The target is the YjbR protein.

Target sequence: MRFPMDHPLTRRVREICLPFPEATEVLAHGRSTFRAGKRQFAIVGAAHDDVGAVEFIPDELERPALLERDDVFVPPYEGAYGWLALRVEPDAGDWVLLAELIDTSYRQVALQRQLRALDGG

Starting binder sequence: VRSFYEESRAIALEMLRKGGLSLEQYYRIRRALREALRQGDRYKKFVIQIKILEARYEAKKGNTEEVERIIDEIERIVERR

Backbone model:
Amino acid sequence: MRFPMDHPLTRRVREICLPFPEATEVLAHGRSTFRAGKRQFAIVGAAHDDVGAVEFIPDELERPALLERDDVFVPPYEGAYGWLALRVEPDAGDWVLLAELIDTSYRQVALQRQLRALDGG
Amino acid sequence: VRSFYEESRAIALEMLRKGGLSLEQYYRIRRALREALRQGDRYKKFVIQIKILEARYEAKKGNTEEVERIIDEIERIVERR
Repeated sequence: MRFPMDHPLTRRVREICLPFPEATEVLAHGRSTFRAGKRQFAIVGAAHDDVGAVEFIPDELERPALLERDDVFVPPYEGAYGWLALRVEPDAGDWVLLAELIDTSYRQVALQRQLRALDGG
Repeated sequence: VRSFYEESRAIALEMLRKGGLSLEQYYRIRRALREALRQGDRYKKFVIQIKILEARYEAKKGNTEEVERIIDEIERIVERR
């Protein structure tokens, strides 16, 4: 496991993900994953070598613009299901952008009550 | 019925798709929308929606400097208490 649950990268991603309503962290296939219920919205992974990445489900209409960035790529497994990944260094990550991408991803898998908690609660 | 956030985001997303916003500008608007929600201020929400519509008008005219100025205004709205 390249990015264990106590790794600085994983800790930063957890700080972004767990405030979402009813979000949980689950270790799956040796990676920290974040779920809105049964469905994942963020996965801590690797880009290449020991460079970290966070996988997320993009808005389909945002996908072309996101893919123009050199720090965004299609991950090898989840890419087949429409996921993208943002390359993130613990000390140099674009955490503001990552938070927006994770919000989009969460909204696509969240239950209606979770969306109400975000938008109206 | 769409929420304030989803209605406002849909307008900004259409502007992005048509080349009226950069990706950075789109995410700046989105962050301001989420902050207005967190603050729960109905006046700020209303003013931000009007300014997004104004930005759409300026984007259709190709006034990129005006679009940027309006986004700065939106951000300032949520930075005030």

All structures and changes in binding described here are computed predictions, not measurements.

Is the L23→F mutant predicted to improve on the starting design in binding the target?

Result: Yes, it is an improvement, and it becomes the working design. On the binder's second helix, L23 rests against target A65, L66 and R69. Phenylalanine keeps these neighbors and also reaches L97, so its larger ring probably fills this mostly nonpolar patch better. Elsewhere, binder L16 meets target A65 and binder R31 pairs with target E100, while the binder's S3 and Y5 lose their contacts.

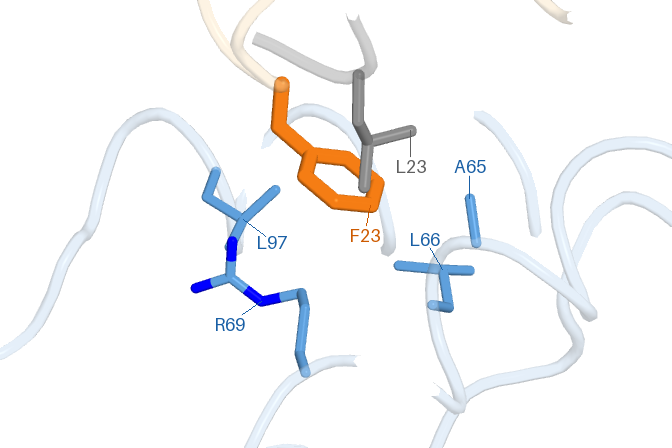
L23→F beside target A65, L66, R69 and L97, with the old side chain gray, the new one orange and target residues blue. The close-ups each come from a single predicted structure, whose polar contacts are dashed; the discussion ignores those that don't recur across predictions.

With R38→I, is predicted binding tightened or loosened?

Result: Seemingly neither, so the working design stays. R38, on the second helix, only grazes target D119. Isoleucine sits more snugly against that residue, but trading a marginal contact for a nonpolar one beside an acid brings no evident gain.

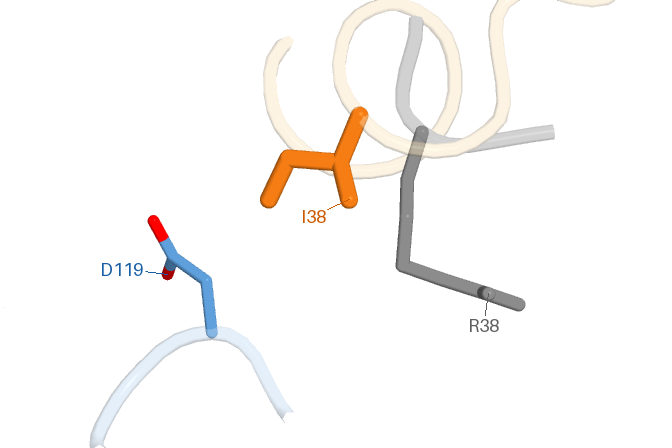
R38→I beside target D119.

Would S3→E, R17→N and R30→K together be expected to help or hurt the interaction?

Result: Hurt, and badly. On the second helix, binder R30 forms salt bridges with target E62 and E100 and a hydrogen bond with T104. Lysine, with its smaller charged group, keeps E62 and T104 but loses E100. On the first helix, position 3 has no lasting contact either way, and position 17 only brushes the target. The lost bridge is a suspect, but this mutant cannot separate the mutations.

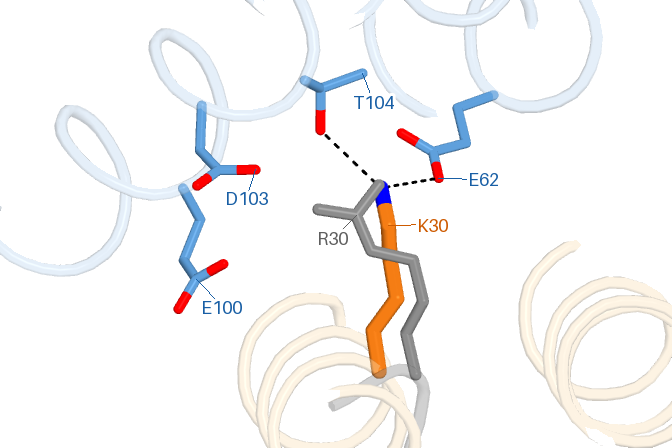
R30→K among target E62, E100, D103 and T104.

True or false: R17→N alone would outperform the working design in predicted binding.

Result: False, it would underperform. Binder R17 skims target A65 and E68, whereas asparagine skims L61. Binder Y27 and R34 also lose some packing, although R30 and R34 gain polar contacts with target E100. These mixed shifts do not readily explain the loss. Asparagine is a poor helix former and may unsettle the first helix.

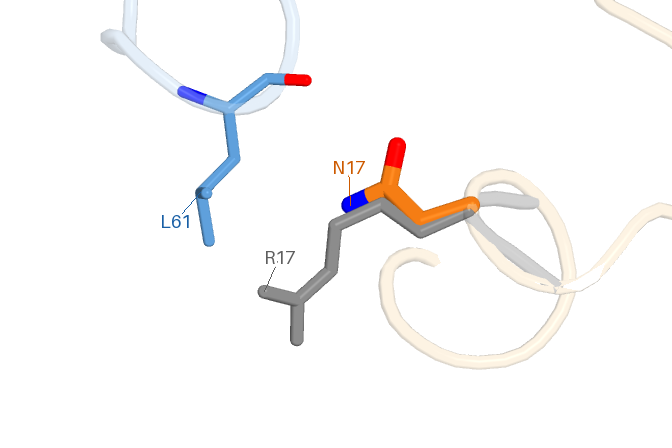
R17→N near target L61, with the old binder laid onto the new pose.

Is the mutant with E6→L, R9→E and R38→K a predicted improvement over the working design?

Result: No, it is a long step backward. Binder R9, on the first helix, bridges to target D59 and E62. Glutamate loses both and would be repelled by these acids, making it the likeliest cause, though it is not tested alone. L6 gives up the binder's faint contact with target L61, while K38 gains a hydrogen bond to the backbone of target D119.

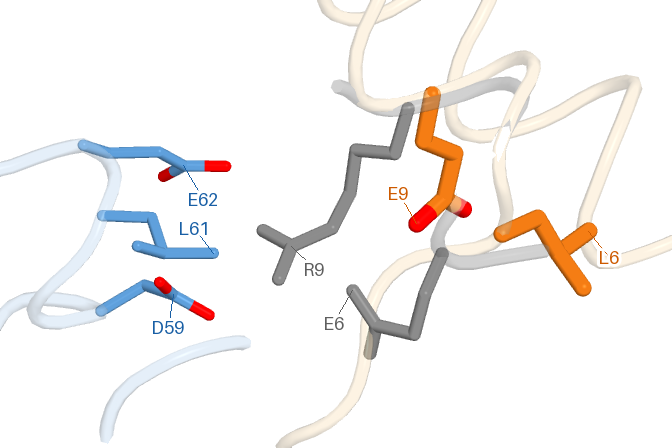
R9→E and E6→L near target D59, L61 and E62.

With L13→F, R30→A and R31→K, is modelled binding tightened or loosened?

Result: Greatly loosened, by the look of it. The mutant cannot be placed reliably on the target, so its contacts are unknown. In the working design, L13 on the first helix lies against target L61 and E62, and both arginines pair with target E100. Alanine cannot replace R30's polar network, and phenylalanine may crowd position 13, but the blame cannot be divided.

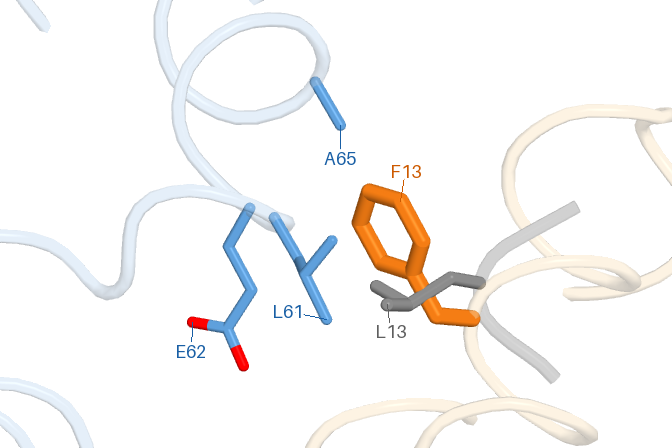
L13→F near target L61, E62 and A65.

Would R34→M help or hurt the predicted interaction?

Result: Hurt. Binder R34, on the second helix, forms a salt bridge with target D103 and lies against target R107 despite their shared positive charge. Methionine removes that repulsion but makes no lasting contact of its own. The bridge and packing appear to be worth more than the repulsion costs.

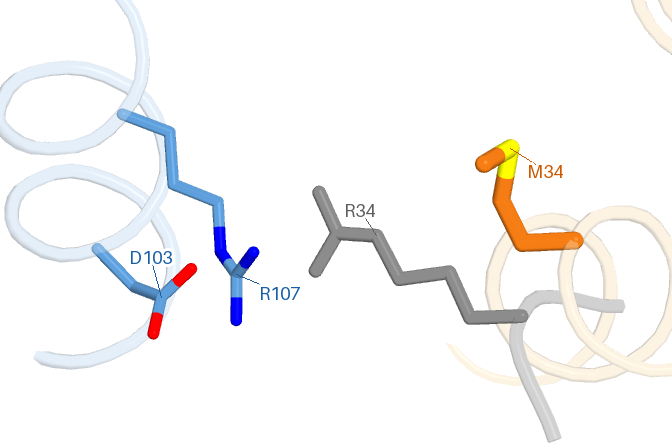
R34→M near target D103 and R107.

True or false: the mutant with L13→F, R31→Y and R34→Y is expected to bind better than the working design.

Result: False, it falls far short, and no dependable binding arrangement emerges. The tyrosines remove the positive charges that pair with target E100 and D103, and extra bulk replaces the leucine against target L61. The earlier loss at binder position 34 suggests part of the cause, but any of these mutations could contribute.

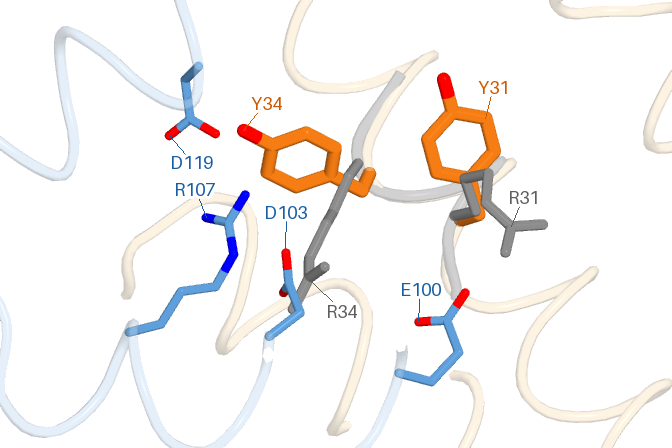
R34→Y and R31→Y near target E100, D103, R107 and D119, with the mutant laid onto the earlier design's pose.

Do R9→K, L13→D and F23→V together improve predicted binding?

Result: No, they set it far back and leave the binder's placement uncertain. Lysine retains the charge that binder R9 offers target D59 and E62. Aspartate, however, puts an acid where binder L13 meets target L61 and E62, and valine is probably too short to cover the patch under binder F23. Both are plausible costs, though neither is isolated.

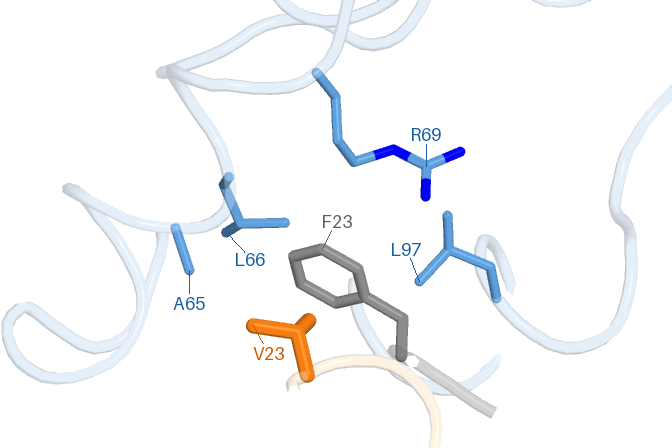
F23→V near target A65, L66, R69 and L97.

With Y26→R, is computed binding tightened or loosened?

Result: Sharply loosened, it seems, with no trustworthy model of the complex. Binder Y26, on the second helix, both leans on target E62 and hydrogen-bonds to it. Arginine might seem a good partner for an acid, but binder R9 and R30 already pair with E62. The site probably needs the shape and hydroxyl of tyrosine more than another positive charge.

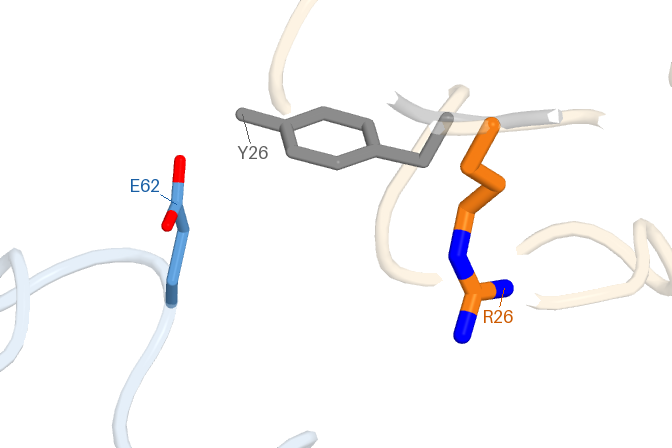
Y26→R near target E62, with the mutant laid onto the earlier design's pose.

Would R38→I, D41→T and I52→V together be predicted to help or hurt?

Result: Help, and this mutant becomes the working design. Binder I38 again settles against target D119. Position 41, in a binder loop, and position 52, on the third helix, stay clear of the target before and after. Since R38→I alone makes little difference, the gain seems to need one or both of the other mutations, perhaps through the binder's fold. The contacts do not explain it.

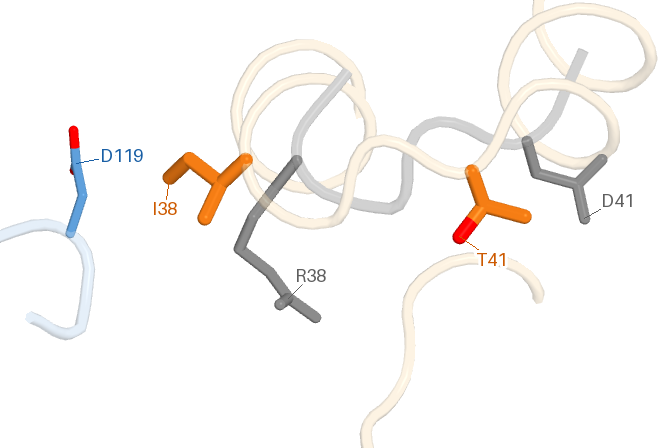
R38→I and D41→T, shown with target D119.

True or false: adding L16→P, R30→Q and R34→H would give stronger predicted binding than the working design has.

Result: False, it would be far weaker, and the mutant finds no convincing position on the target. Binder L16 rests on target A65, and a proline there is likely to disrupt the first helix. Glutamine and the mostly neutral histidine also give up the charges facing target E62, E100 and D103. Either kind of damage could be responsible.

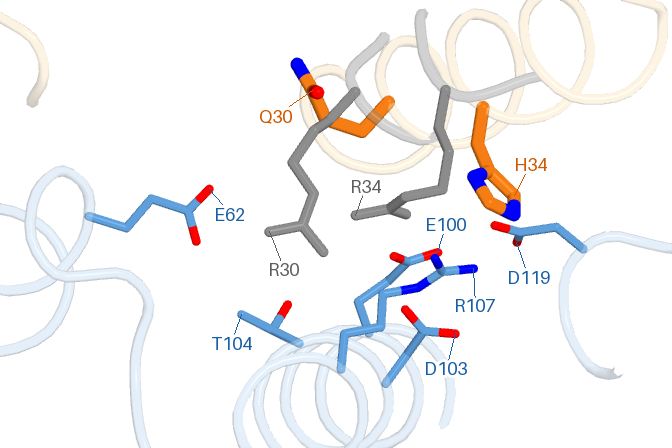
R30→Q and R34→H near target E62, E100, D103, T104 and R107, with the mutant laid onto the earlier design's pose.

Is R17→N a predicted improvement when made in the current working design?

Result: No, it is a large step backward. Binder R17 now lightly touches target P64 and A65. Asparagine instead grazes L61, and binder R9 stops resting against that leucine. These changes look too small for the loss, again suggesting an indirect role for R17, perhaps in steadying its helix.

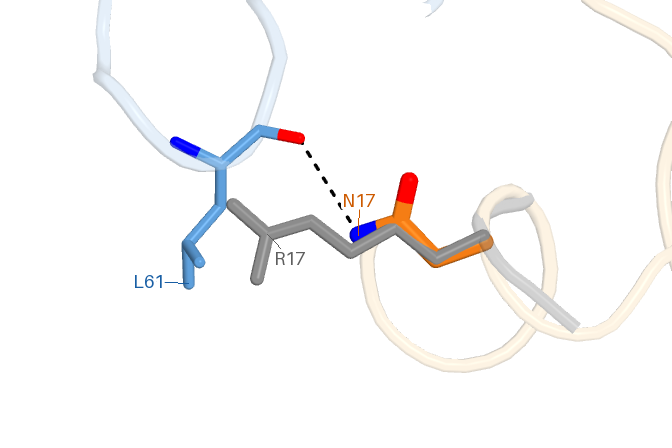
R17→N near target L61, with the old binder laid onto the new pose.

With Y26→M, is predicted binding tightened or loosened?

Result: Much loosened, by the look of it, and the complex cannot be modelled with confidence. Methionine offers nonpolar bulk but has neither the flat ring nor the hydroxyl that binder Y26 presents to target E62. Since arginine also fares badly, tyrosine's combination of packing and hydrogen bonding seems hard to replace here.

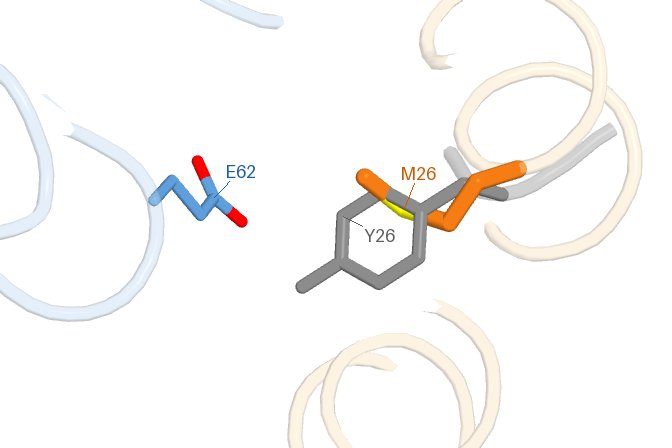
Y26→M near target E62.

Would R17→Y be expected to help or hurt the interaction?

Result: Hurt. Where arginine only skims the target, tyrosine lies against P64 and A65 and hydrogen-bonds to the backbone of L61 and A65. Binder R30 and R31 also gain contacts with target E100. However, binder R9 loses its packing against target L61, and binder R34 its bridge to target D103. The ring may shift the binder unfavorably; added contacts do not guarantee a better design.

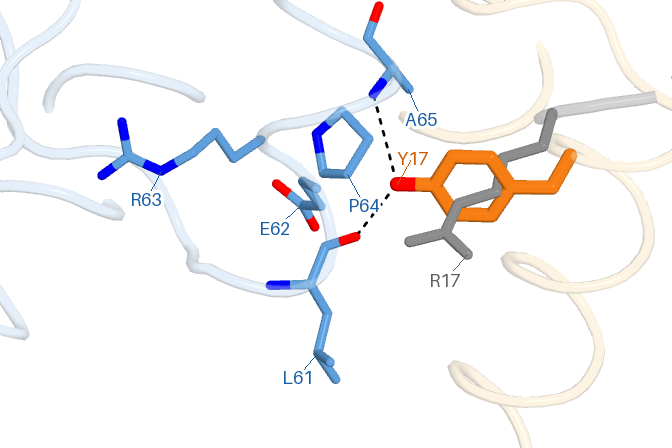
R17→Y beside target L61, E62, R63, P64 and A65.

True or false: the mutant with R17→N, I29→V and A36→V would outperform the working design in modelled binding.

Result: False, it would underperform by a wide margin. Binder positions 29 and 36, on the second helix, make no lasting target contact with either side chain. N17 just brushes target A65, binder R9 again loses target L61, and binder R30 gains a hydrogen bond to the backbone of target E100. R17→N alone is similarly damaging, so the valines need not be at fault.

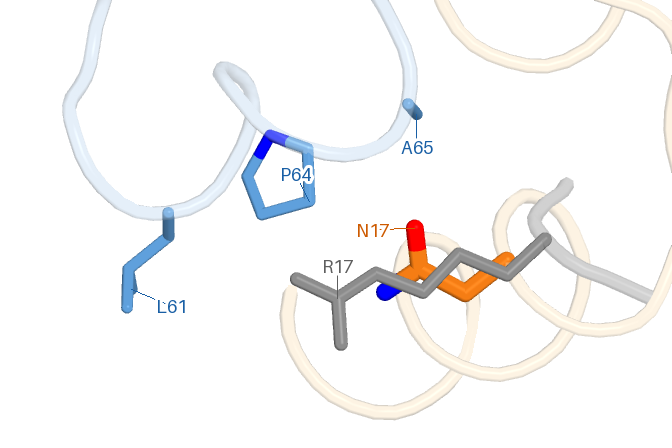
R17→N near target L61, P64 and A65.

Is the mutant with Y27→F, R30→K and R76→A a predicted improvement over the working design?

Result: No, it is on par, and the working design stays. On the second helix, F27 loses tyrosine's hydrogen bond and packing with target E62, but keeps L97 and E100 and adds L101. K30 holds target E62 and T104 while losing E100. Position 76, on the fourth helix, is out of contact. The R9 packing and R34 bridge lost with R17→Y disappear here too, so they alone may not explain that result. Lysine is evidently tolerable at position 30 in this combination, which points toward R17→N in the earlier mutant containing both.

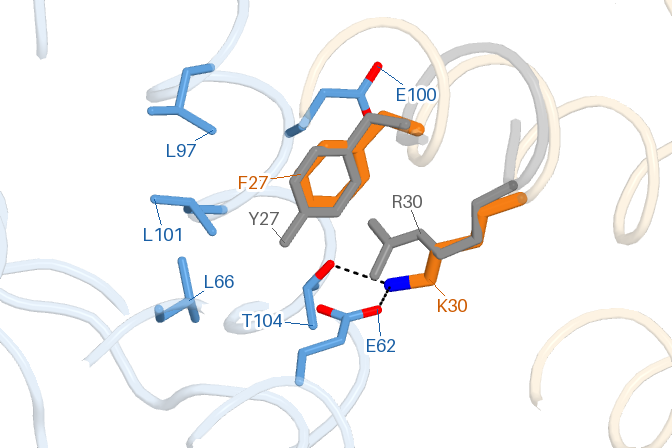
Y27→F and R30→K among target E62, L66, L97, E100, L101 and T104.

The best design overall carries L23→F, R38→I, D41→T and I52→V. It is predicted to bind far better than the starting design, with a confidently modelled interface.

Final binder sequence: VRSFYEESRAIALEMLRKGGLSFEQYYRIRRALREALIQGTRYKKFVIQIKVLEARYEAKKGNTEEVERIIDEIERIVERR

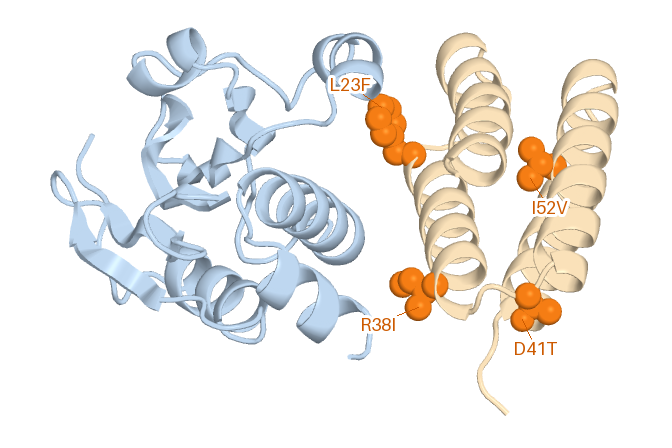
The final complex, with the target pale blue, the binder pale orange and side chains that differ from the start as orange spheres.

The predictions favor a binder that meets this target's acids with positive charge: R9 for target D59 and E62, R30 for E62 and E100, R31 for E100, and R34 for D103. Of these, only R34 is tested alone, and lysine can serve at position 30 in at least one combination.

Beside these charges, the predictions favor nonpolar and aromatic side chains. The binder's L13 and L16 cover target L61 and A65, F23 improves on leucine over target A65, L66 and R69, and an aromatic ring at position 27 meets target L97. Tyrosine is preferred at binder position 26, against target E62, and arginine at position 17 despite its light contact. I38, beside target D119, is favored only in company with T41 and V52.

Replacing Y26 or R17, or removing the charge at position 34, is predicted to weaken binding. On the less direct evidence of combined mutations, it also seems best to avoid acids at binder positions 9 and 13, extra bulk at 13, a small side chain at 23 and proline in the first helix.